# Single substitutions in a minibinder against a redoxin domain-containing protein

Our target was a redoxin domain-containing protein from a Bdellovibrionales bacterium.

Target sequence: MTRKVFWVLCALLAFTQCGIRDGFDQPVGSNKKVRVYLFSAQWCDSCKEEMIEFDHLLKTEFKDKASQVLVTVYTVTDIRKFPPNQAAADAFKKEMEDQHDIHFETVVDPWIYQNYRLYFEWNGGDIPAVVILDETGENVLKKFRPGSGFSAADIIDFLWGALS

Starting minibinder sequence: SETERRYDELLKIFDKLMDENVKIEREIRQLPPAERAKMREEMKGPKAVIAVIFDILQALREEIDQ

Computed backbone of the complex, before any changes:
Amino acid sequence: MTRKVFWVLCALLAFTQCGIRDGFDQPVGSNKKVRVYLFSAQWCDSCKEEMIEFDHLLKTEFKDKASQVLVTVYTVTDIRKFPPNQAAADAFKKEMEDQHDIHFETVVDPWIYQNYRLYFEWNGGDIPAVVILDETGENVLKKFRPGSGFSAADIIDFLWGALS
Amino acid sequence: SETERRYDELLKIFDKLMDENVKIEREIRQLPPAERAKMREEMKGPKAVIAVIFDILQALREEIDQ
Repeated sequence: MTRKVFWVLCALLAFTQCGIRDGFDQPVGSNKKVRVYLFSAQWCDSCKEEMIEFDHLLKTEFKDKASQVLVTVYTVTDIRKFPPNQAAADAFKKEMEDQHDIHFETVVDPWIYQNYRLYFEWNGGDIPAVVILDETGENVLKKFRPGSGFSAADIIDFLWGALS
Repeated sequence: SETERRYDELLKIFDKLMDENVKIEREIRQLPPAERAKMREEMKGPKAVIAVIFDILQALREEIDQ
């Protein structure tokens, strides 16, 4: 079925297009060798602790390679109920900037749902979770699943191998 | 409320469209690189619709949360 039916339905709804984003699987930054997607939220203390340690390691032990890594935070407002909204993402980004000097790009858009479902089985969007992609954004290099007990150090250890 | 009902109904539509989008993305990832580029171009329209629906959901959410 079904691509034609999907296309027809979407065409009928596309009449009001303006300012549409395509999703974050599109290439960004020409000097980045790997892309790190952090699935996170302002209400998630363990996510914030992970982000703090990850940023610290990027600025210290991994400093010489950090410019090759693109970090994007995909933020959620409530993993059970609602799509994230821009105000929540802005507040989260501001908190991390003000309290921890962390300047990760923080994104709210529909593609958090696409990308979480692509990489993890959908079961309510548990966090923290991390995906590492190659420079094209097309190929998964590593997944750190929610509930697996991974740490920021595990992420950095992988990045050392990937960028050697 | 009526706004909550509209939100819930539109969210179901968004979820169904996102599931189809994910199925297609999985198919695209099985293609040779040149064919992936063609399919990504074809998906721009459908993805634009999903993005518009998401924007409407956010506007409805803001109304509910006031």

All the structures and binding effects here are model predictions, and experiments might show something different.

## M18W

We began with M18W, in the binder's first helix, and predicted binding was sharply reduced. In the starting design, our initial reference, M18 lay against target residues P110, W111, Y113, Q114 and R117. With tryptophan there, no reliable bound arrangement emerged. A flexible methionine can follow a closely fitting surface, and the rigid indole was probably too bulky for this one.

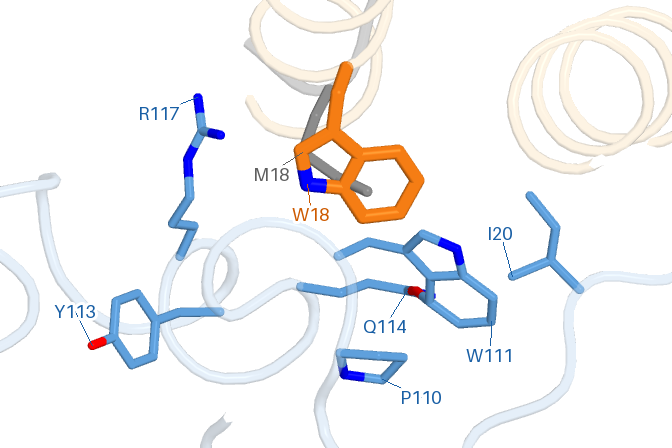
M18W is shown with target residues P110, W111, Y113, Q114 and R117, with the old side chain in gray, the new one in orange and the target's residues in blue. Throughout, dashed lines are the polar contacts of just the one model drawn; only those that persist from model to model count as bonds in the text.

## L11F

With L11F, also in the first helix, predicted binding was improved. The leucine had only grazed target P83, whereas the phenylalanine rested against target K81 and Y113. The ring seems to have bridged a gap, finding an aromatic partner in the tyrosine and a hydrocarbon surface along the lysine. This design became the reference.

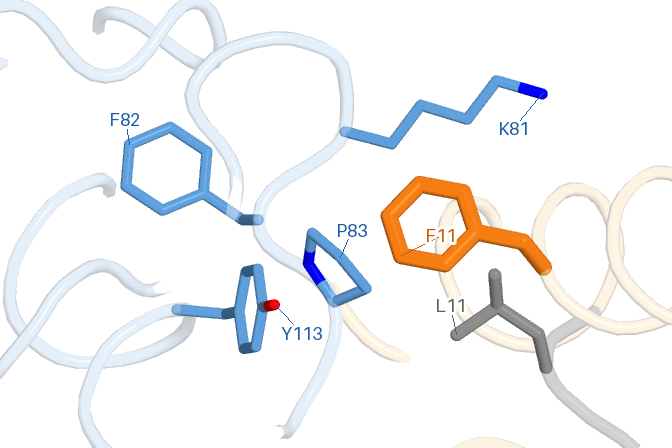
L11F is shown with target residues K81, F82, P83 and Y113.

## A51W

Turning to the second helix, A51W gave a design expected to be a stronger binder. The alanine had hardly reached target P110 and W111. Tryptophan settled against both and extended to target R21 and D109, while binder I50 picked up P110. Binder E25 shifted too, meeting target Q114 and coming near the like charge of target D25. The likeliest source of the gain was the indole filling space that a methyl group had left empty. We carried A51W forward along with L11F.

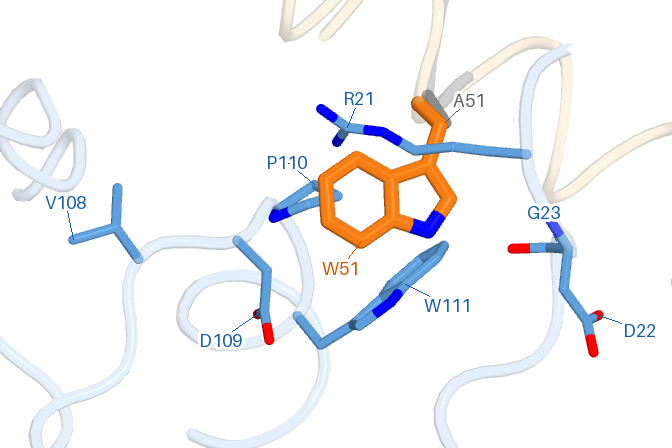
A51W is shown with target residues R21, D109, P110 and W111, with the old binder laid onto the new pose.

## K47R

Predicted binding was weaker with K47R, one turn back along the second helix. In the reference, K47 made a salt bridge with target D25, lay against target W111 and donated a hydrogen bond to target Q114. Arginine kept only W111, and binder E25 also lost touch with Q114. The charge had not changed, so the shape and reach of the lysine presumably mattered. We kept the lysine.

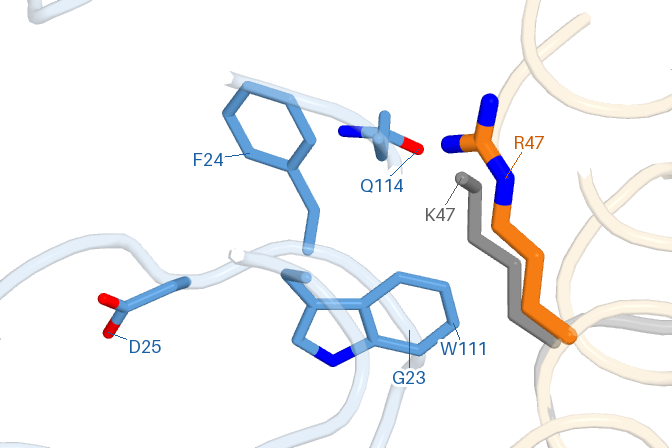
K47R is shown with target residues F24, D25, W111 and Q114.

## N21R

The design with N21R, in the first helix, was expected to be a much weaker binder. Like the asparagine, the arginine formed a hydrogen bond to target Q114, and it added a contact with target F24. But the binder moved, and its F14 left target P110 and Y113 for W111. Making room for the long side chain may have disturbed the packing elsewhere, so keeping the hydrogen bond was not enough. The reference stayed as it was.

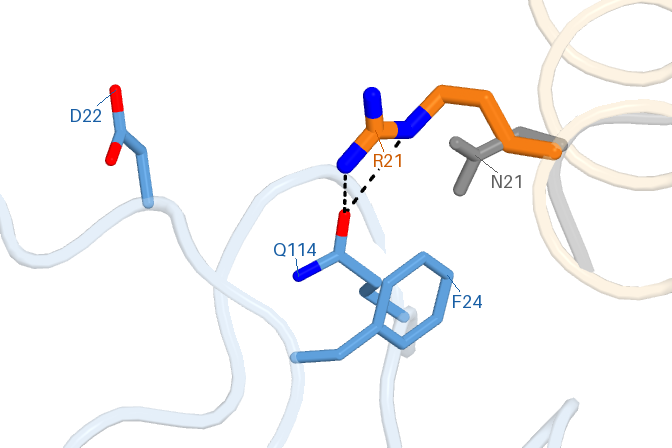
N21R is shown with target residues D22, F24 and Q114, with the old binder laid onto the new pose.

## L57H

Next came L57H, in the second helix, and predicted binding was greatly reduced. Neither leucine nor histidine touched the target consistently. Yet the pose changed, with binder F14 trading target P110 and Y113 for W111 and I112. One possibility is that the leucine helped hold the binder's helices together, a job for which a polar ring is less suited. L57 was retained.

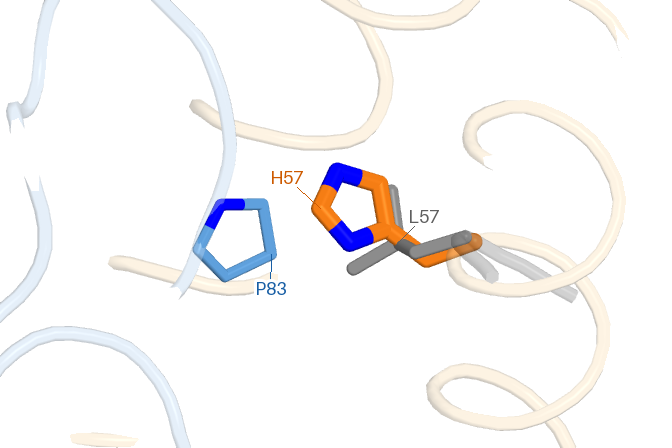
L57H is shown with target residue P83, with the old binder laid onto the new pose.

## L57K

With L57K at the same position, predicted binding was far weaker than for the reference. Lysine made no lasting contact with the target either, and binder F14 was displaced in the same way. Such different polar side chains giving the same response suggested that the loss of the hydrophobic leucine was the problem. We left it in place.

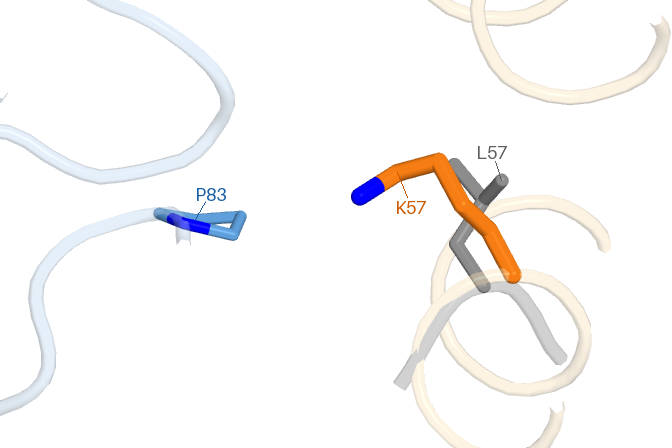
L57K is shown with target residue P83, with the old binder laid onto the new pose.

## K47M

K47M reduced predicted binding drastically. No dependable pose was found, so we had no new contacts to inspect. Methionine resembles the hydrocarbon stem of lysine, but lacks the charged amino group that had engaged target D25 and Q114. That group was probably an important part of what this position offered, and the substitution was dropped.

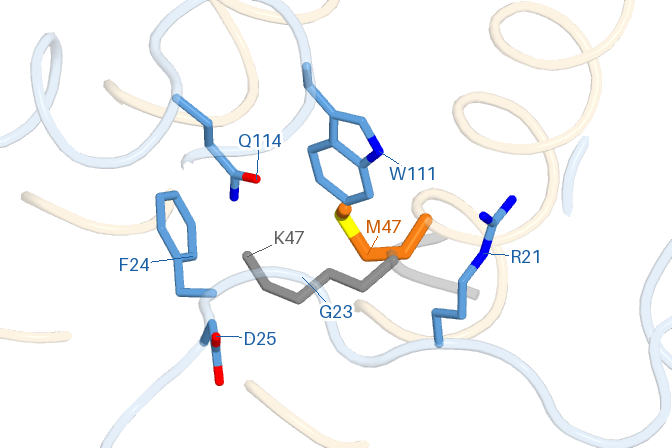
K47M is shown with target residues F24, D25, W111 and Q114.

## I24Q

After I24Q, in the first helix, predicted binding was essentially unchanged. The isoleucine had touched target W7, while the glutamine found no regular partner. As the pose shifted, binder L17 lost target F6 and binder P46 lost W7, but binder E25 moved away from target D25 and gained target F24 and L118. Either these changes balanced, or the contacts near the target's N-terminus were worth little. The reference kept I24.

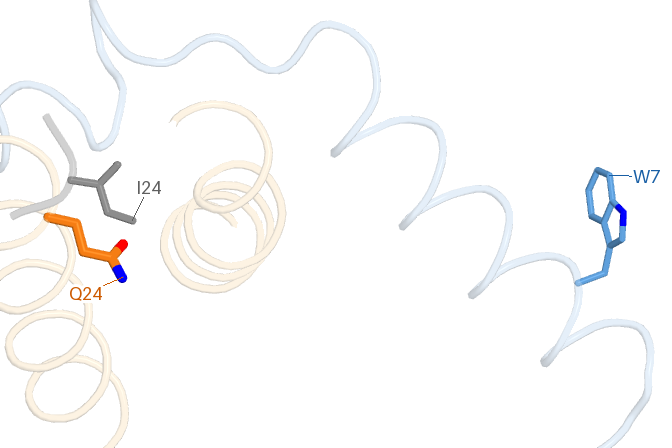
I24Q is shown with target residue W7.

## E25G

Next door, E25G produced a design expected to be a far weaker binder. The glutamate had rested against target Q114, though close to the negative charge of target D25. Glycine removed that possible repulsion, but the complex could no longer be modelled with confidence. It also removed the side-chain packing and put a poor helix former into the first helix, and either could have been responsible. E25 remained.

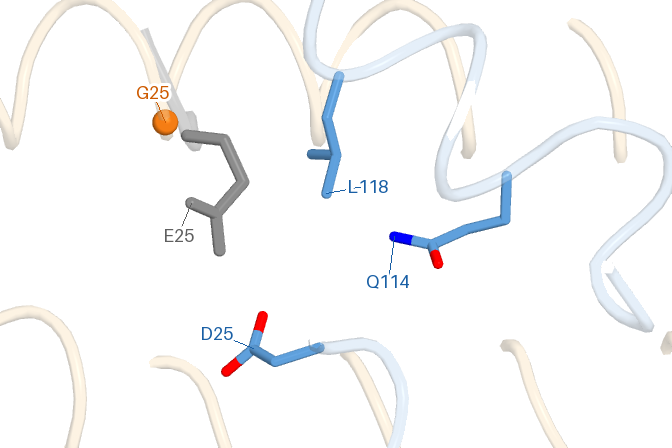
E25G is shown with target residues D25, Q114 and L118.

## D55R

For the charge reversal D55R, in the second helix, predicted binding was stronger. The aspartate had formed a salt bridge with target R21, and the arginine had no persistent contact at all. The binder also repositioned, with its L17, P46 and V49 letting go of target F6, W7 and C10, respectively. These contacts did not explain the gain, although they did suggest that the salt bridge was dispensable. D55R joined L11F and A51W in the reference.

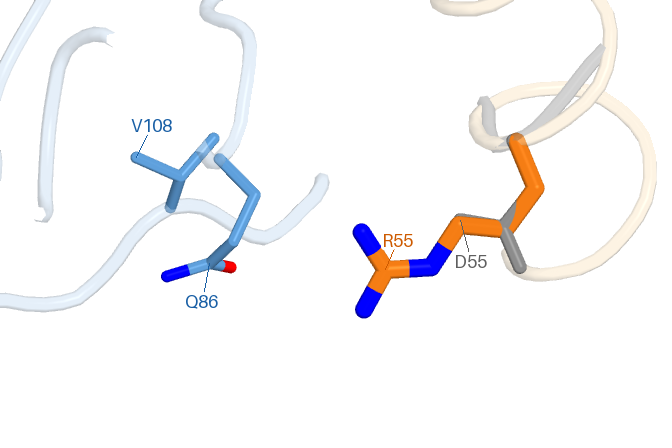
D55R is shown with target residues Q86 and V108, with the old binder laid onto the new pose.

## K47R in the D55R background

When K47R was made in this reference, predicted binding was reduced by a wide margin. Here the lysine had no salt bridge with target D25, but it still touched target W111 and formed its hydrogen bond to target Q114. Arginine again kept only W111, and a regained contact between binder V49 and target C10 did not compensate. This pointed to the Q114 hydrogen bond as the feature that mattered in both backgrounds. K47 stayed.

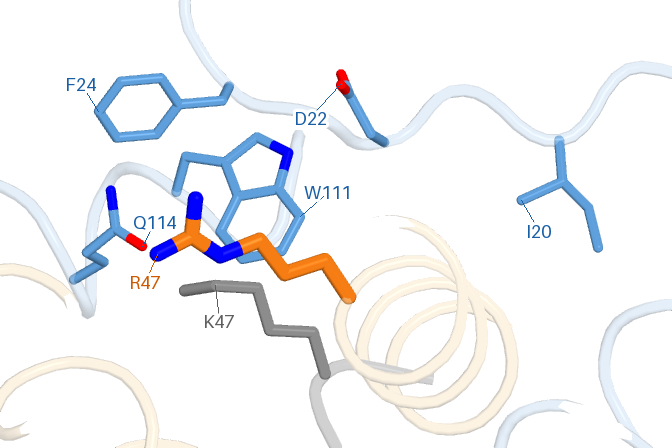
K47R is shown with target residues D22, F24, W111 and Q114.

## K12A

Predicted binding was improved by K12A, in the first helix. Neither residue was in steady contact with the target, so the interface offered no direct explanation. Alanine favors helices and may have steadied the segment carrying binder F11 and F14, but that is conjecture. We added K12A to the reference.

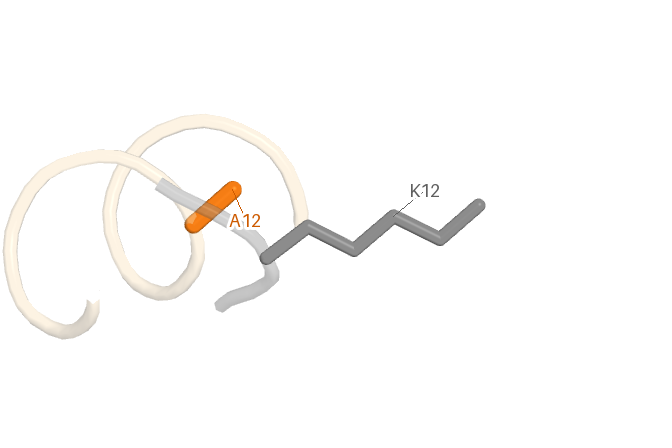
K12A is shown, with no target residue close enough to be drawn.

## R29V

With R29V, toward the end of the first helix, the design was expected to be a much weaker binder. The arginine had reached out to form a hydrogen bond with target Y119. Valine, short and nonpolar, made no sustained contact, and binder E25 gained one with target F24. Losing a polar anchor at this end of the interface was the likely cost, perhaps compounded by valine's lower helix propensity. We kept R29.

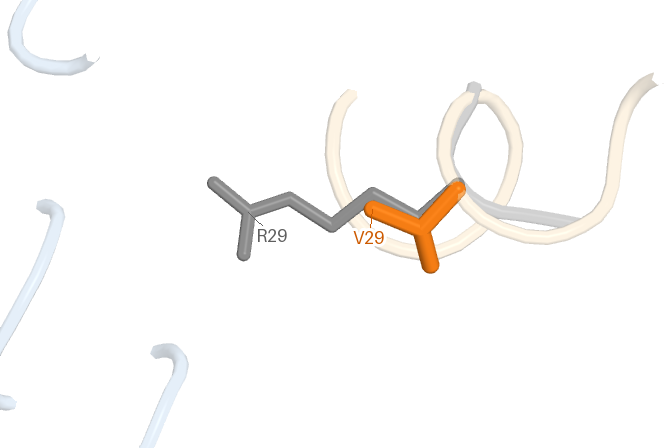
R29V is shown with the old binder laid onto the new pose, and no target residue is close enough to be drawn.

## N21P

N21P left predicted binding far weaker. The asparagine had supplied a hydrogen bond to target Q114, and with proline no credible pose was obtained. Proline's side chain cannot make that bond, and its backbone lacks the amide hydrogen that a helix needs. It may therefore have distorted the first helix right beside binder M18 and V22. The reference was not changed.

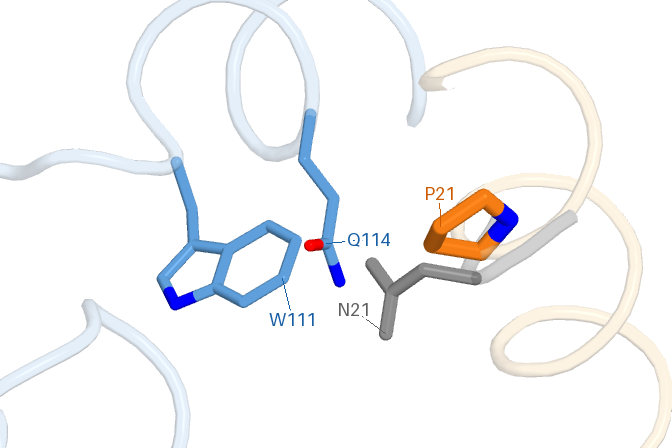
N21P is shown with target residues W111 and Q114.

## K47F

Predicted binding was severely reduced with K47F. The lysine had lain against target D22 and W111 and formed its hydrogen bond to target Q114, whereas phenylalanine touched only target R21. The binder shifted as well, its Y7 losing target K81 and P83 and its F11 losing target Y113. As with the other replacements here, the apparent trouble was the absence of a well-placed amino group. The lysine was retained.

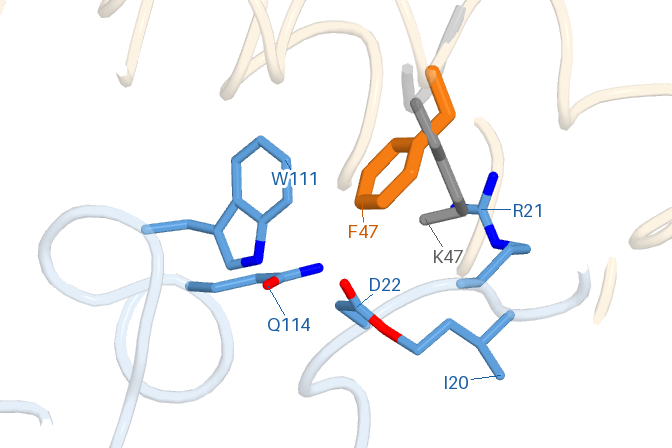
K47F is shown with target residues R21, D22, W111 and Q114, with the old binder laid onto the new pose.

## L17D

With L17D, in the first helix, predicted binding was about the same. The leucine had touched target F6 in the starting design, but had no stable partner in the current reference, and the aspartate found none. Binder F54 lost its contact with target Y113 at no evident cost. The position seemed peripheral enough to accept a charge, and the reference kept L17.

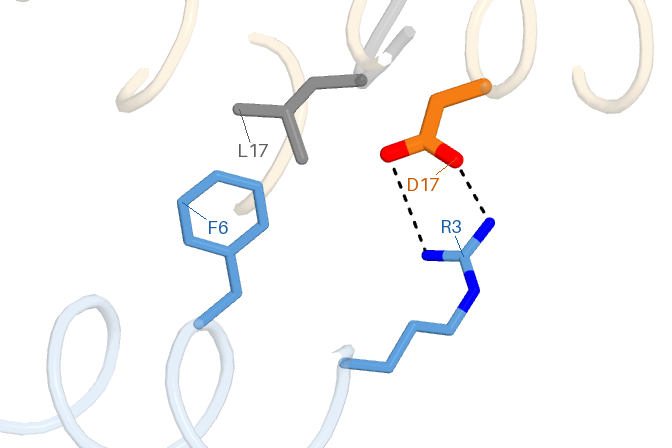
L17D is shown with target residues R3 and F6.

## L11F, K12A, A51W and D55R together

The best design overall carried L11F, K12A, A51W and D55R. Its interface was modelled with confidence, and its predicted binding was much stronger than that of the starting design.

Final sequence: SETERRYDELFAIFDKLMDENVKIEREIRQLPPAERAKMREEMKGPKAVIWVIFRILQALREEIDQ

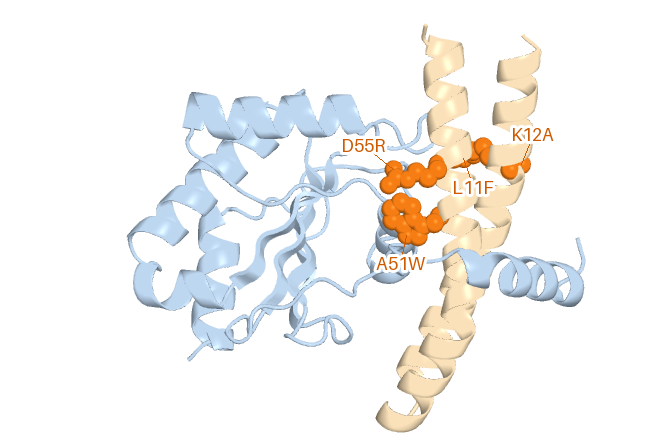
The whole final complex is shown with the target in pale blue, the binder in pale orange and the side chains that differ from the start as orange spheres.

So what did this target want? The predictions favored hydrophobic coverage of the target helix around P110, W111 and Y113, provided by binder F14, M18, I50 and F54. Aromatic rings helped where the original side chains had fallen short. In the final model, binder F11 met target R80 and Y113, and binder W51 spread from target I20 and R21 to D109, P110 and W111. At the already well-packed position 18, methionine was preferred to tryptophan.

Around that core, the predictions favored polar groups of the right length: a compact asparagine at binder position 21 and a lysine at 47 for target Q114, and an arginine at 29 for target Y119. Binder D15 and D19 paired with target R117, and binder R36 and R40 with target E138, though these pairs were never varied. Contacts with the target's N-terminal stretch appeared expendable.

The predictions argued against replacing binder K47, even with arginine, against arginine or proline at 21, glycine at 25, and polar residues in place of L57. Away from direct contact, they favored alanine at 12 and arginine at 55, for reasons the interface did not reveal.